# Nanobody mutations at a helix-and-strand site of an Acinetobacter STN domain-containing protein

A surface that mixes oily side chains with charges and exposed backbone poses a chemical problem: a binder must cover the nonpolar parts without leaving polar groups buried and unpaired. Such a site, on an STN domain-containing protein from Acinetobacter, was the target of a nanobody (VHH) design. All structures and outcomes described here were computed, and none was tested experimentally.

Target sequence: MKKLACVLLLSLMATNTFAMPEYRTEMQERLKASKKLSFDFESGIAVGRVLGLFENYFGNINIIYDPKVDQDKEITIDTGFNNGLVTFEKVLHRANLQYQVVGPNTIKILPK

Starting nanobody: QVQLVESGGGLVQAGGSLRLSCAASGSISRILDMGWYRQAPGKQRELVAVIAVEGFKVYADSVEGRSTISSDNAKNTVYLQLSSLKPEDTAVYYCNARVGGPLDPSITLNYWGQGTQVTVSS

Folding the sequences together gives this model.
């Protein structure tokens, strides 16, 4: 019993990329409750740079990328004054990207 | 090392306008963005506006429709135009620069100016 439980815990800890539904819901609620900011680009900017600015100004969020994501793809966007969730989803939609929440503060960006 | 010098603060009547300036000097080649924060007595420092070197702008909703941030990259200077000023805009306004680390650009360093007082009378 104790040895089997210990082995199961160690195996679970070793799988650090495991996505859990409660992390996604919690992240979405954090982004919805965030302060409203307006992100405005007059010309194209690399999507990786935009998401880095999002990371800095909308909360304590760590963004990581699937290797297939072209972080240098340029986008234009005017988000208006919106919460972090609406802003984040607008950026990803413009860049044709999607995401997974892979930790309590970690979002992985994926190609569509 | 980045030094920031603010100017343009002062006393203004409600409904008036001010233009704040922040000049950056020193190791400025790694600046990622510059911006303005403010702190009223008894309150936390809050974001007002940011401009990235690419021209990307961020505004807080507390100044919606009443502020414009701009830059003159040749002078390494950022401007904040405030209009339709209200007594609640009374605060010390601080310039901030976010700078990439010299050995690891993914590390961000923050530099702050001394602040400039803005007082809006009714």
């Amino acid at each position: 019993m104790k040895k089997l439980a210990c082995v199961l815990l160690l195996s679970l800890m070793a799988t650090n990329t495991f996505a859990m539904p409660e992390y996604r819901t919690e992240m979405q609620e954090r982004l919805k409750a965030s302060k409203k900011l307006s992100f405005d680009f007059e010309s194209g900017i690399a999507v990786g740079r935009v998401l880095g600015l999002f990371e800095n100004y909308f909360g304590n969020i760590n963004i990581i990328y699937d290797p297939k994501v072209d972080q240098d793809k340029e986008i234009t966007i005017d988000t208006g004054f919106n919460n972090g969730l609406v802003t984040f989803e607008k950026v990803l939609h413009r860049a044709n990207l999607q995401y997974q929440v892979v930790g309590p503060n970690t979002i992985k960006i994926l190609p569509k | 090392q980045v030094q920031l010098v603010e100017s343009g603060g002062g006393l203004v009547q409600a409904g008036g306008s001010l233009r704040l300036s922040c000049a950056a000097s020193g190791s400025i080649s790694r600046i990622l963005d510059m911006g303005w924060y403010r702190q009223a007595p008894g309150k936390q420092r809050e974001l007002v506006a940011v401009i990235a070197v690419e021209g990307f702008k961020v505004y807080a909703d507390s100044v919606e429709g009443r502020s414009t941030i701009s830059s003159d990259n040749a002078k390494n200077t950022v401007y904040l135009q405030l209009s339709s000023l209200k007594p609640e805009d009374t605060a010390v306004y601080y310039c901030n620069a976010r700078v990439g680390g010299p050995l690891d650009p993914s590390i961000t360093l923050n530099y702050w100016g001394q602040g400039t007082q803005v007082t809006v009378s009714s």

Residues are numbered sequentially along each chain, without an antibody numbering scheme. The target presented a strand (L37 to D40), a helical face including R49, L53, N56 and Y57, and loop residues such as F41, I45 and F81. In the starting model, the nanobody's CDR2 ran along that strand, with further contacts from CDR1, CDR3 and the framework. Each mutant was made from the running best and compared with it. Mutations always refer to the nanobody.

## 1. R98V

The CDR3 mutation R98V was predicted to be advantageous. The arginine had rested against target N56, with its positive charge near that of target R49. Valine only grazed target N56 and Y57, so the gain probably came from relieving electrostatic repulsion. The mutant became the running best.

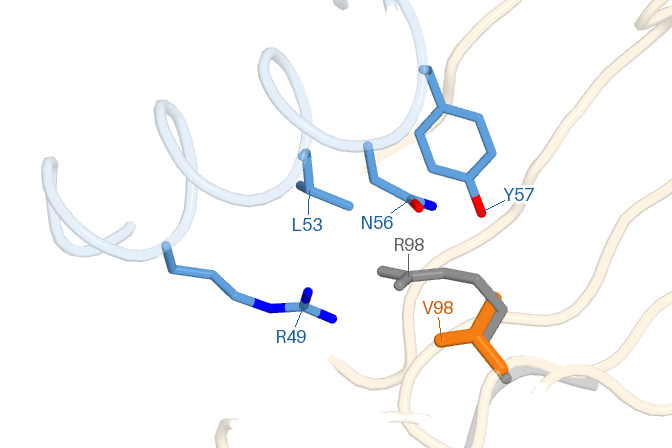
R98V is shown with the old side chain in gray, the new one in orange, and target R49, L53, N56 and Y57 in blue. These views use one predicted model apiece and draw its polar contacts as dashes; the text follows the consensus of the predictions, so the two can differ.

## 2. V50N

V50N, in CDR2, was far inferior by the score. Valine had lain against the ring of target Y57. Asparagine kept that contact and added a hydrogen bond to the tyrosine; nanobody V58 also reached Y57, while framework L47 lost contact with target L37. The new bond may not have repaid the cost of stripping water from an amide in nonpolar surroundings. V50 was retained.

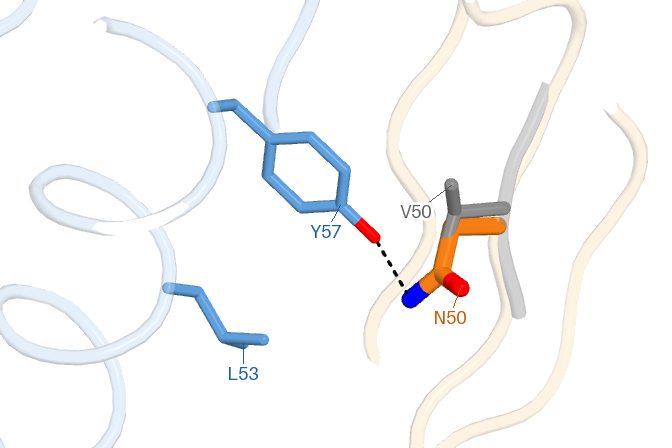
V50N is shown with target L53 and Y57.

## 3. Y59M

With Y59M in CDR2, the nanobody was more likely to bind, by the model. Tyrosine and methionine both formed a backbone hydrogen bond with target S38 and leaned against target F81, so the contacts did not explain the gain. A flexible chain may simply have fitted beside F81 more easily than a rigid ring. M59 was carried forward.

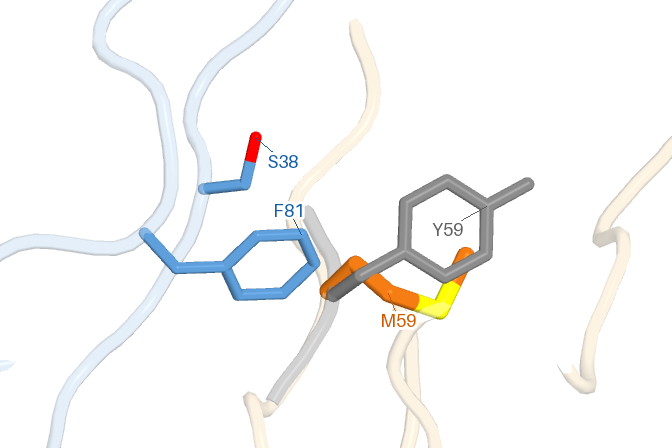
Y59M is shown with target S38 and F81.

## 4. V58I

V58I, also in CDR2, gave a far superior design by the score. Valine had contacted only L37 and F39 on the target strand. Isoleucine, one carbon larger, kept both and reached L53 and Y57 on the helix, while nanobody F56 gained contact with target V50. The extra carbon probably filled nonpolar space between strand and helix while preserving the β-branched shape that suits an extended backbone. This mutant became the running best.

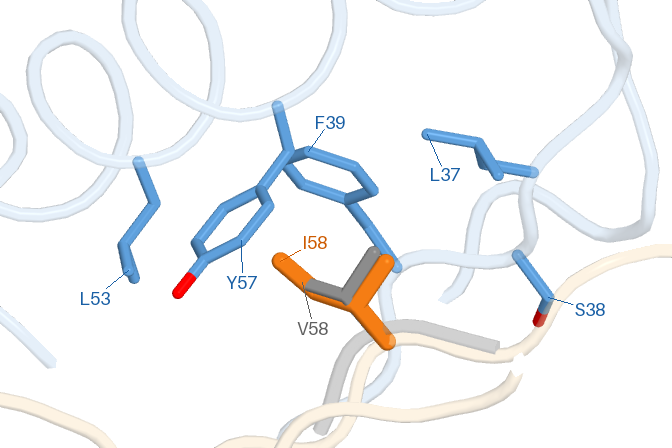
V58I is shown with target L37, S38, F39, L53 and Y57.

## 5. V50T

The model rated V50T less likely to bind. Threonine is close to valine in shape, with a hydroxyl replacing one methyl group, and it kept the contact with target Y57 while adding a hydrogen bond to it. As with asparagine, a new bond accompanied a poorer result, suggesting that nonpolar contact mattered more here. Valine stayed.

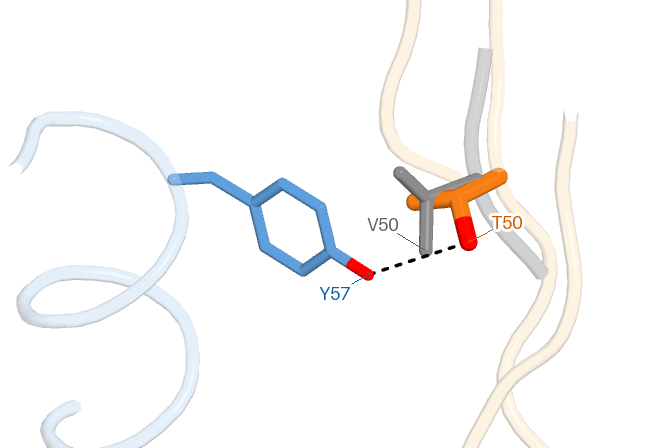
V50T is shown with target Y57.

## 6. I58Y

I58Y was predicted to be severely damaging. Isoleucine had nestled among target L37, F39, L53 and Y57, whereas the tyrosine mutant could not be placed reliably on the target. A space that accepted one carbon more than valine was probably too small for a ring bearing a hydroxyl. I58 was kept.

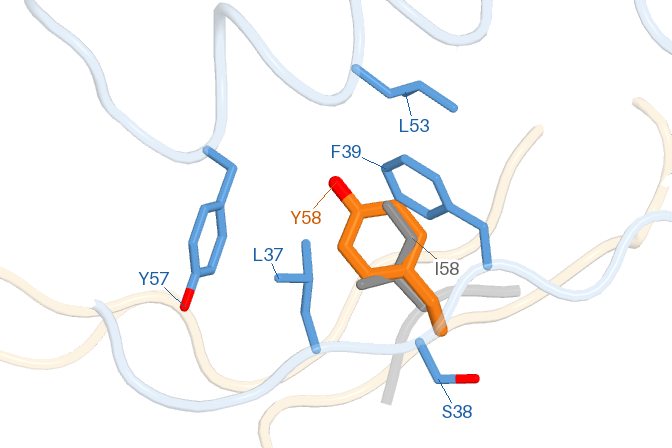
I58Y is shown with target L37, S38, F39, L53 and Y57.

## 7. M59R

M59R was predicted to be tolerated, with little change either way. Arginine preserved the backbone bond to target S38 and the contact with F81, although nanobody F56 no longer touched target D40. A backbone bond does not require a particular side chain, and arginine's flexible hydrocarbon stem could plausibly stand in for methionine. With no clear gain, M59 remained.

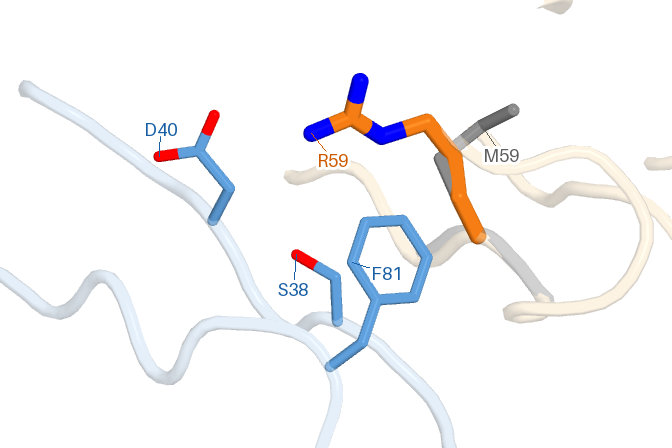
M59R is shown with target S38, D40 and F81.

## 8. F56L/K57R

The CDR2 double mutant F56L/K57R was superior by the score. Phenylalanine had touched target F39, D40, F41, I45, V50, L53 and I77; the smaller leucine kept the hydrophobic group of F39, F41, I45 and L53. At position 57, arginine preserved lysine's backbone hydrogen bond with target D40 and added a salt bridge to the same residue.

The charge pair might have helped, and leucine might have fitted more comfortably, but neither mutation was tested alone, so the credit could not be divided. Both entered the running best.

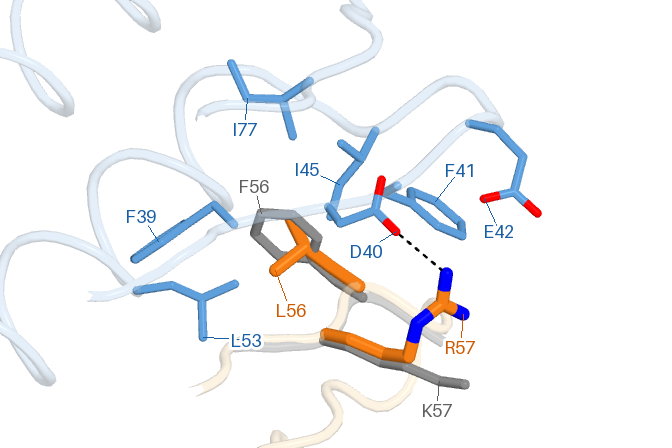
F56L/K57R is shown with target F39, D40, F41, E42, I45, L53 and I77.

## 9. R57S

R57S left the nanobody much less likely to bind, by the model. Arginine had engaged target D40 through both backbone and side chain, and with serine the prediction no longer settled on a convincing complex. Serine is short and neutral, so losing the salt bridge was a plausible cause. R57 was retained.

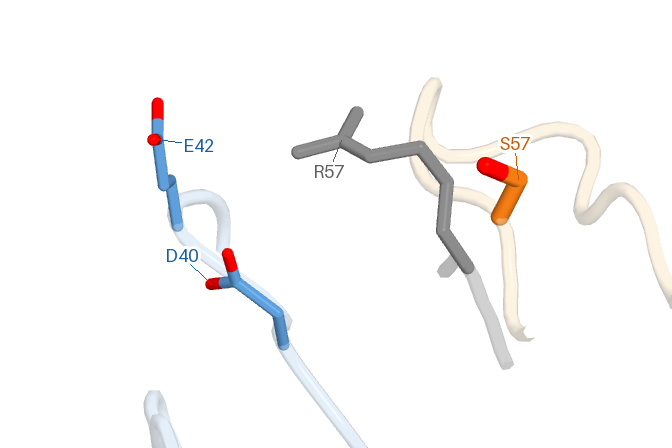
R57S is shown with target D40 and E42.

## 10. V53P

By the score, the CDR2 mutant V53P was inferior. Both valine and proline made only glancing contact with target R49, leaving the decline unexplained by the interface. Proline restricts the backbone and lacks an amide hydrogen, which may have disturbed the loop. The mutation was discarded.

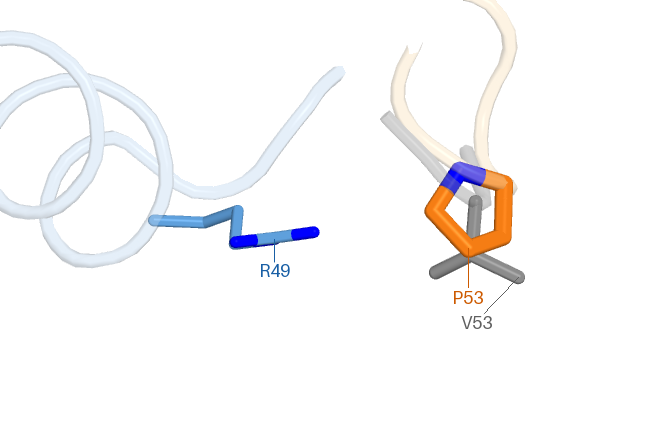
V53P is shown with target R49.

## 11. G55N

The prediction for G55N, in CDR2, was strongly damaging. Glycine had only brushed target D40 and F41, yet the asparagine mutant had no dependable binding orientation. Glycine may have permitted a tight turn between nanobody E54 and L56, or there may have been no room for a side chain so near the target. G55 stayed.

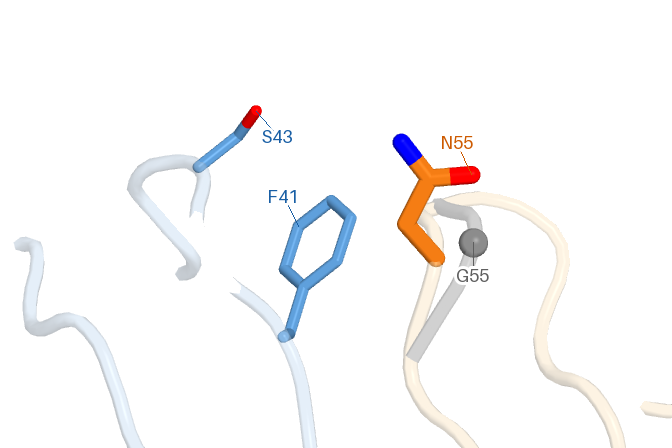
G55N, laid onto the earlier design's pose, is shown with target F41 and S43.

## 12. E54Q/I58S

E54Q/I58S, a pair of CDR2 mutations, was far inferior by the score. Glutamate had formed a salt bridge with target R49 and lain along F41 and I45, while isoleucine had occupied the space among target L37, F39, L53 and Y57. The mutant's position on the target was uncertain. Glutamine removed a charge and serine removed hydrophobic bulk; either or both could have been responsible. Neither was kept.

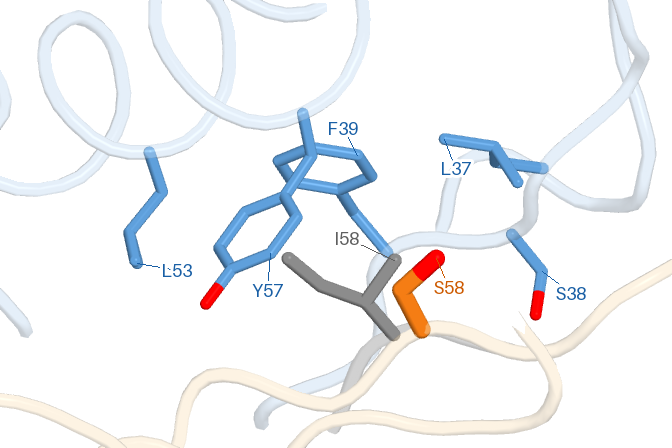
The I58S mutation of this mutant, laid onto the earlier design's pose, is shown with target L37, S38, F39, L53 and Y57.

## 13. R57I

By the model, R57I made binding much less likely. Isoleucine preserved the backbone hydrogen bond to target D40 but could not form the salt bridge. A polar and a nonpolar neutral replacement had now both fared badly, whereas lysine and arginine had each served in a running best. This suggested a preference for a long, positively charged side chain beside D40. Arginine remained.

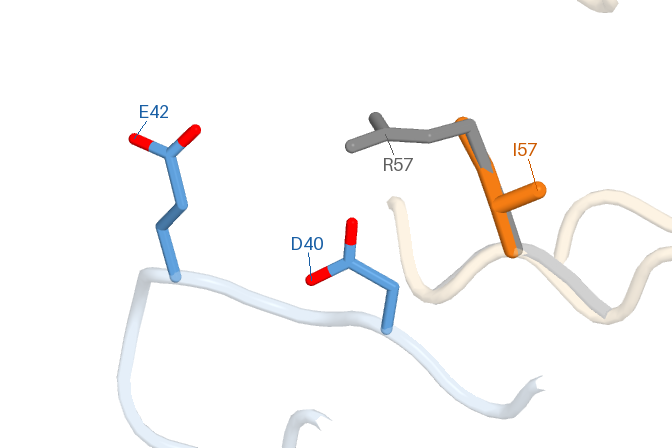
R57I is shown with target D40 and E42.

## 14. E54Y

Severe damage was predicted for E54Y. Glutamate had paired with target R49 while contacting F41 and I45, and no trustworthy arrangement of the complex emerged with tyrosine. Although a ring might seem suited to those hydrophobic neighbors, it removed the negative charge and added bulk. Both mutants lacking E54 had fared badly, consistent with a role for the salt bridge, though neither tested charge alone. E54 was kept.

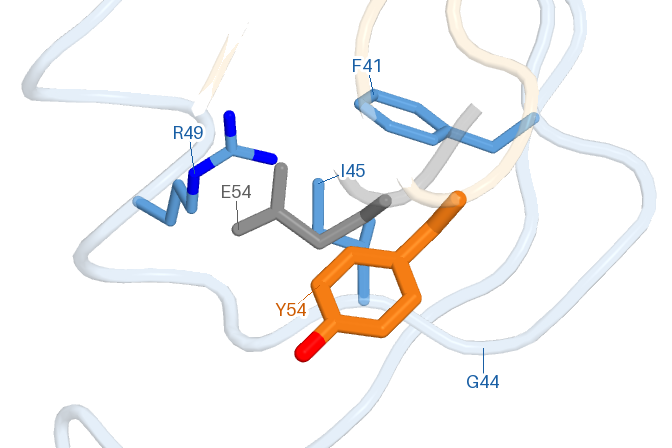
E54Y is shown with target F41, G44, I45 and R49.

## 15. L32A/D33N

The CDR1 double mutant L32A/D33N proved far inferior by the score. In the running best, the L32 backbone had hydrogen-bonded to target R49, while D33 had formed a salt bridge with R49, contacted L53 and Y57, and hydrogen-bonded to Y57. Alanine made no consistent contact, asparagine only skimmed target L53, and framework L47 lost its contact with target L37.

Neutralizing D33 could have weakened this network, and shortening L32 could have shifted the loop, but their effects were not separated. Both mutations were discarded.

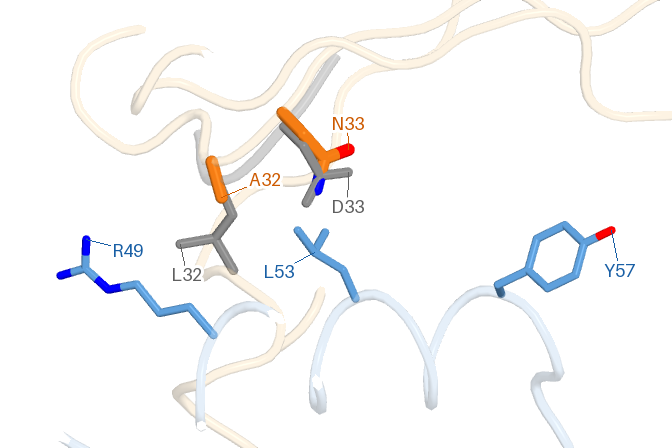
L32A/D33N is shown with target R49, L53 and Y57.

## 16. A52Q

A52Q, in CDR2, was predicted to be highly damaging. Glutamine touched target L53, as alanine had, but the L32 backbone bond to target R49 disappeared, along with the hydrogen bond and packing between D33 and target Y57. The longer, polar side chain probably crowded CDR1 away from the helix. A52 was retained.

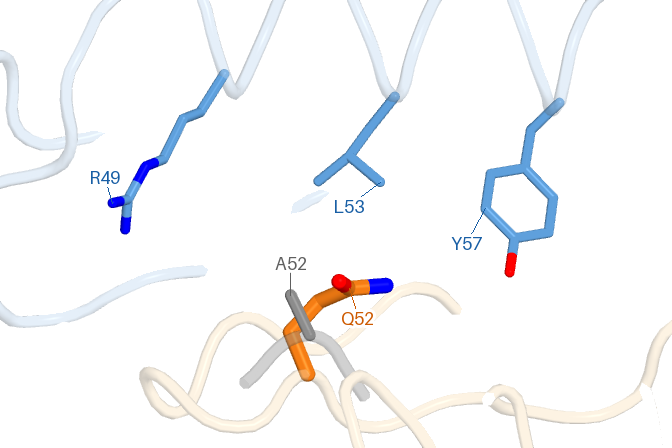
A52Q is shown with target R49, L53 and Y57.

## The best design

The overall best was mutant 8, which carried F56L/K57R/V58I/Y59M/R98V relative to the starting nanobody. It was far superior to the start by the score, and its interface was predicted with confidence.

Final nanobody: QVQLVESGGGLVQAGGSLRLSCAASGSISRILDMGWYRQAPGKQRELVAVIAVEGLRIMADSVEGRSTISSDNAKNTVYLQLSSLKPEDTAVYYCNAVVGGPLDPSITLNYWGQGTQVTVSS

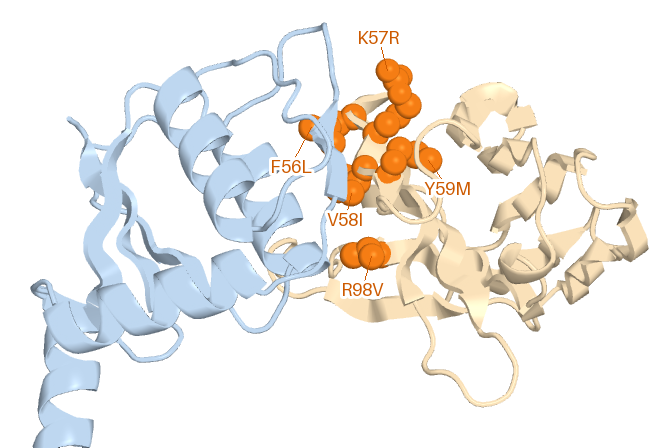
The whole final complex is shown with the target in pale blue, the nanobody in pale orange, and side chains that differ from the start as orange spheres.

## What this target wants from a binder

The predictions favored a CDR2 that ran along the target strand, with backbone hydrogen bonds from position 57 to target D40 and from 59 to target S38. Medium-sized aliphatic side chains covered the hydrophobic surface: I58 among target L37, F39, L53 and Y57, L56 against target F39, F41, I45 and L53, and V50 beside target Y57. Flexible methionine or arginine served at 59, next to target F81. Framework L47, D61 and E64 extended the interface but were never varied.

Around this core, the model favored complementary charges: R57 opposite target D40, and E54 and D33 opposite target R49, with neutral valine preferred to arginine at 98. Support for D33 came only from its contacts and a double mutant.

The predictions argued against polar side chains at 50, even when they added a hydrogen bond, and against tyrosine at 54 or 58, neutral residues at 57 and proline at 53. They also favored keeping A52 and G55 small, since enlarging either was heavily penalized despite their modest contact with the target.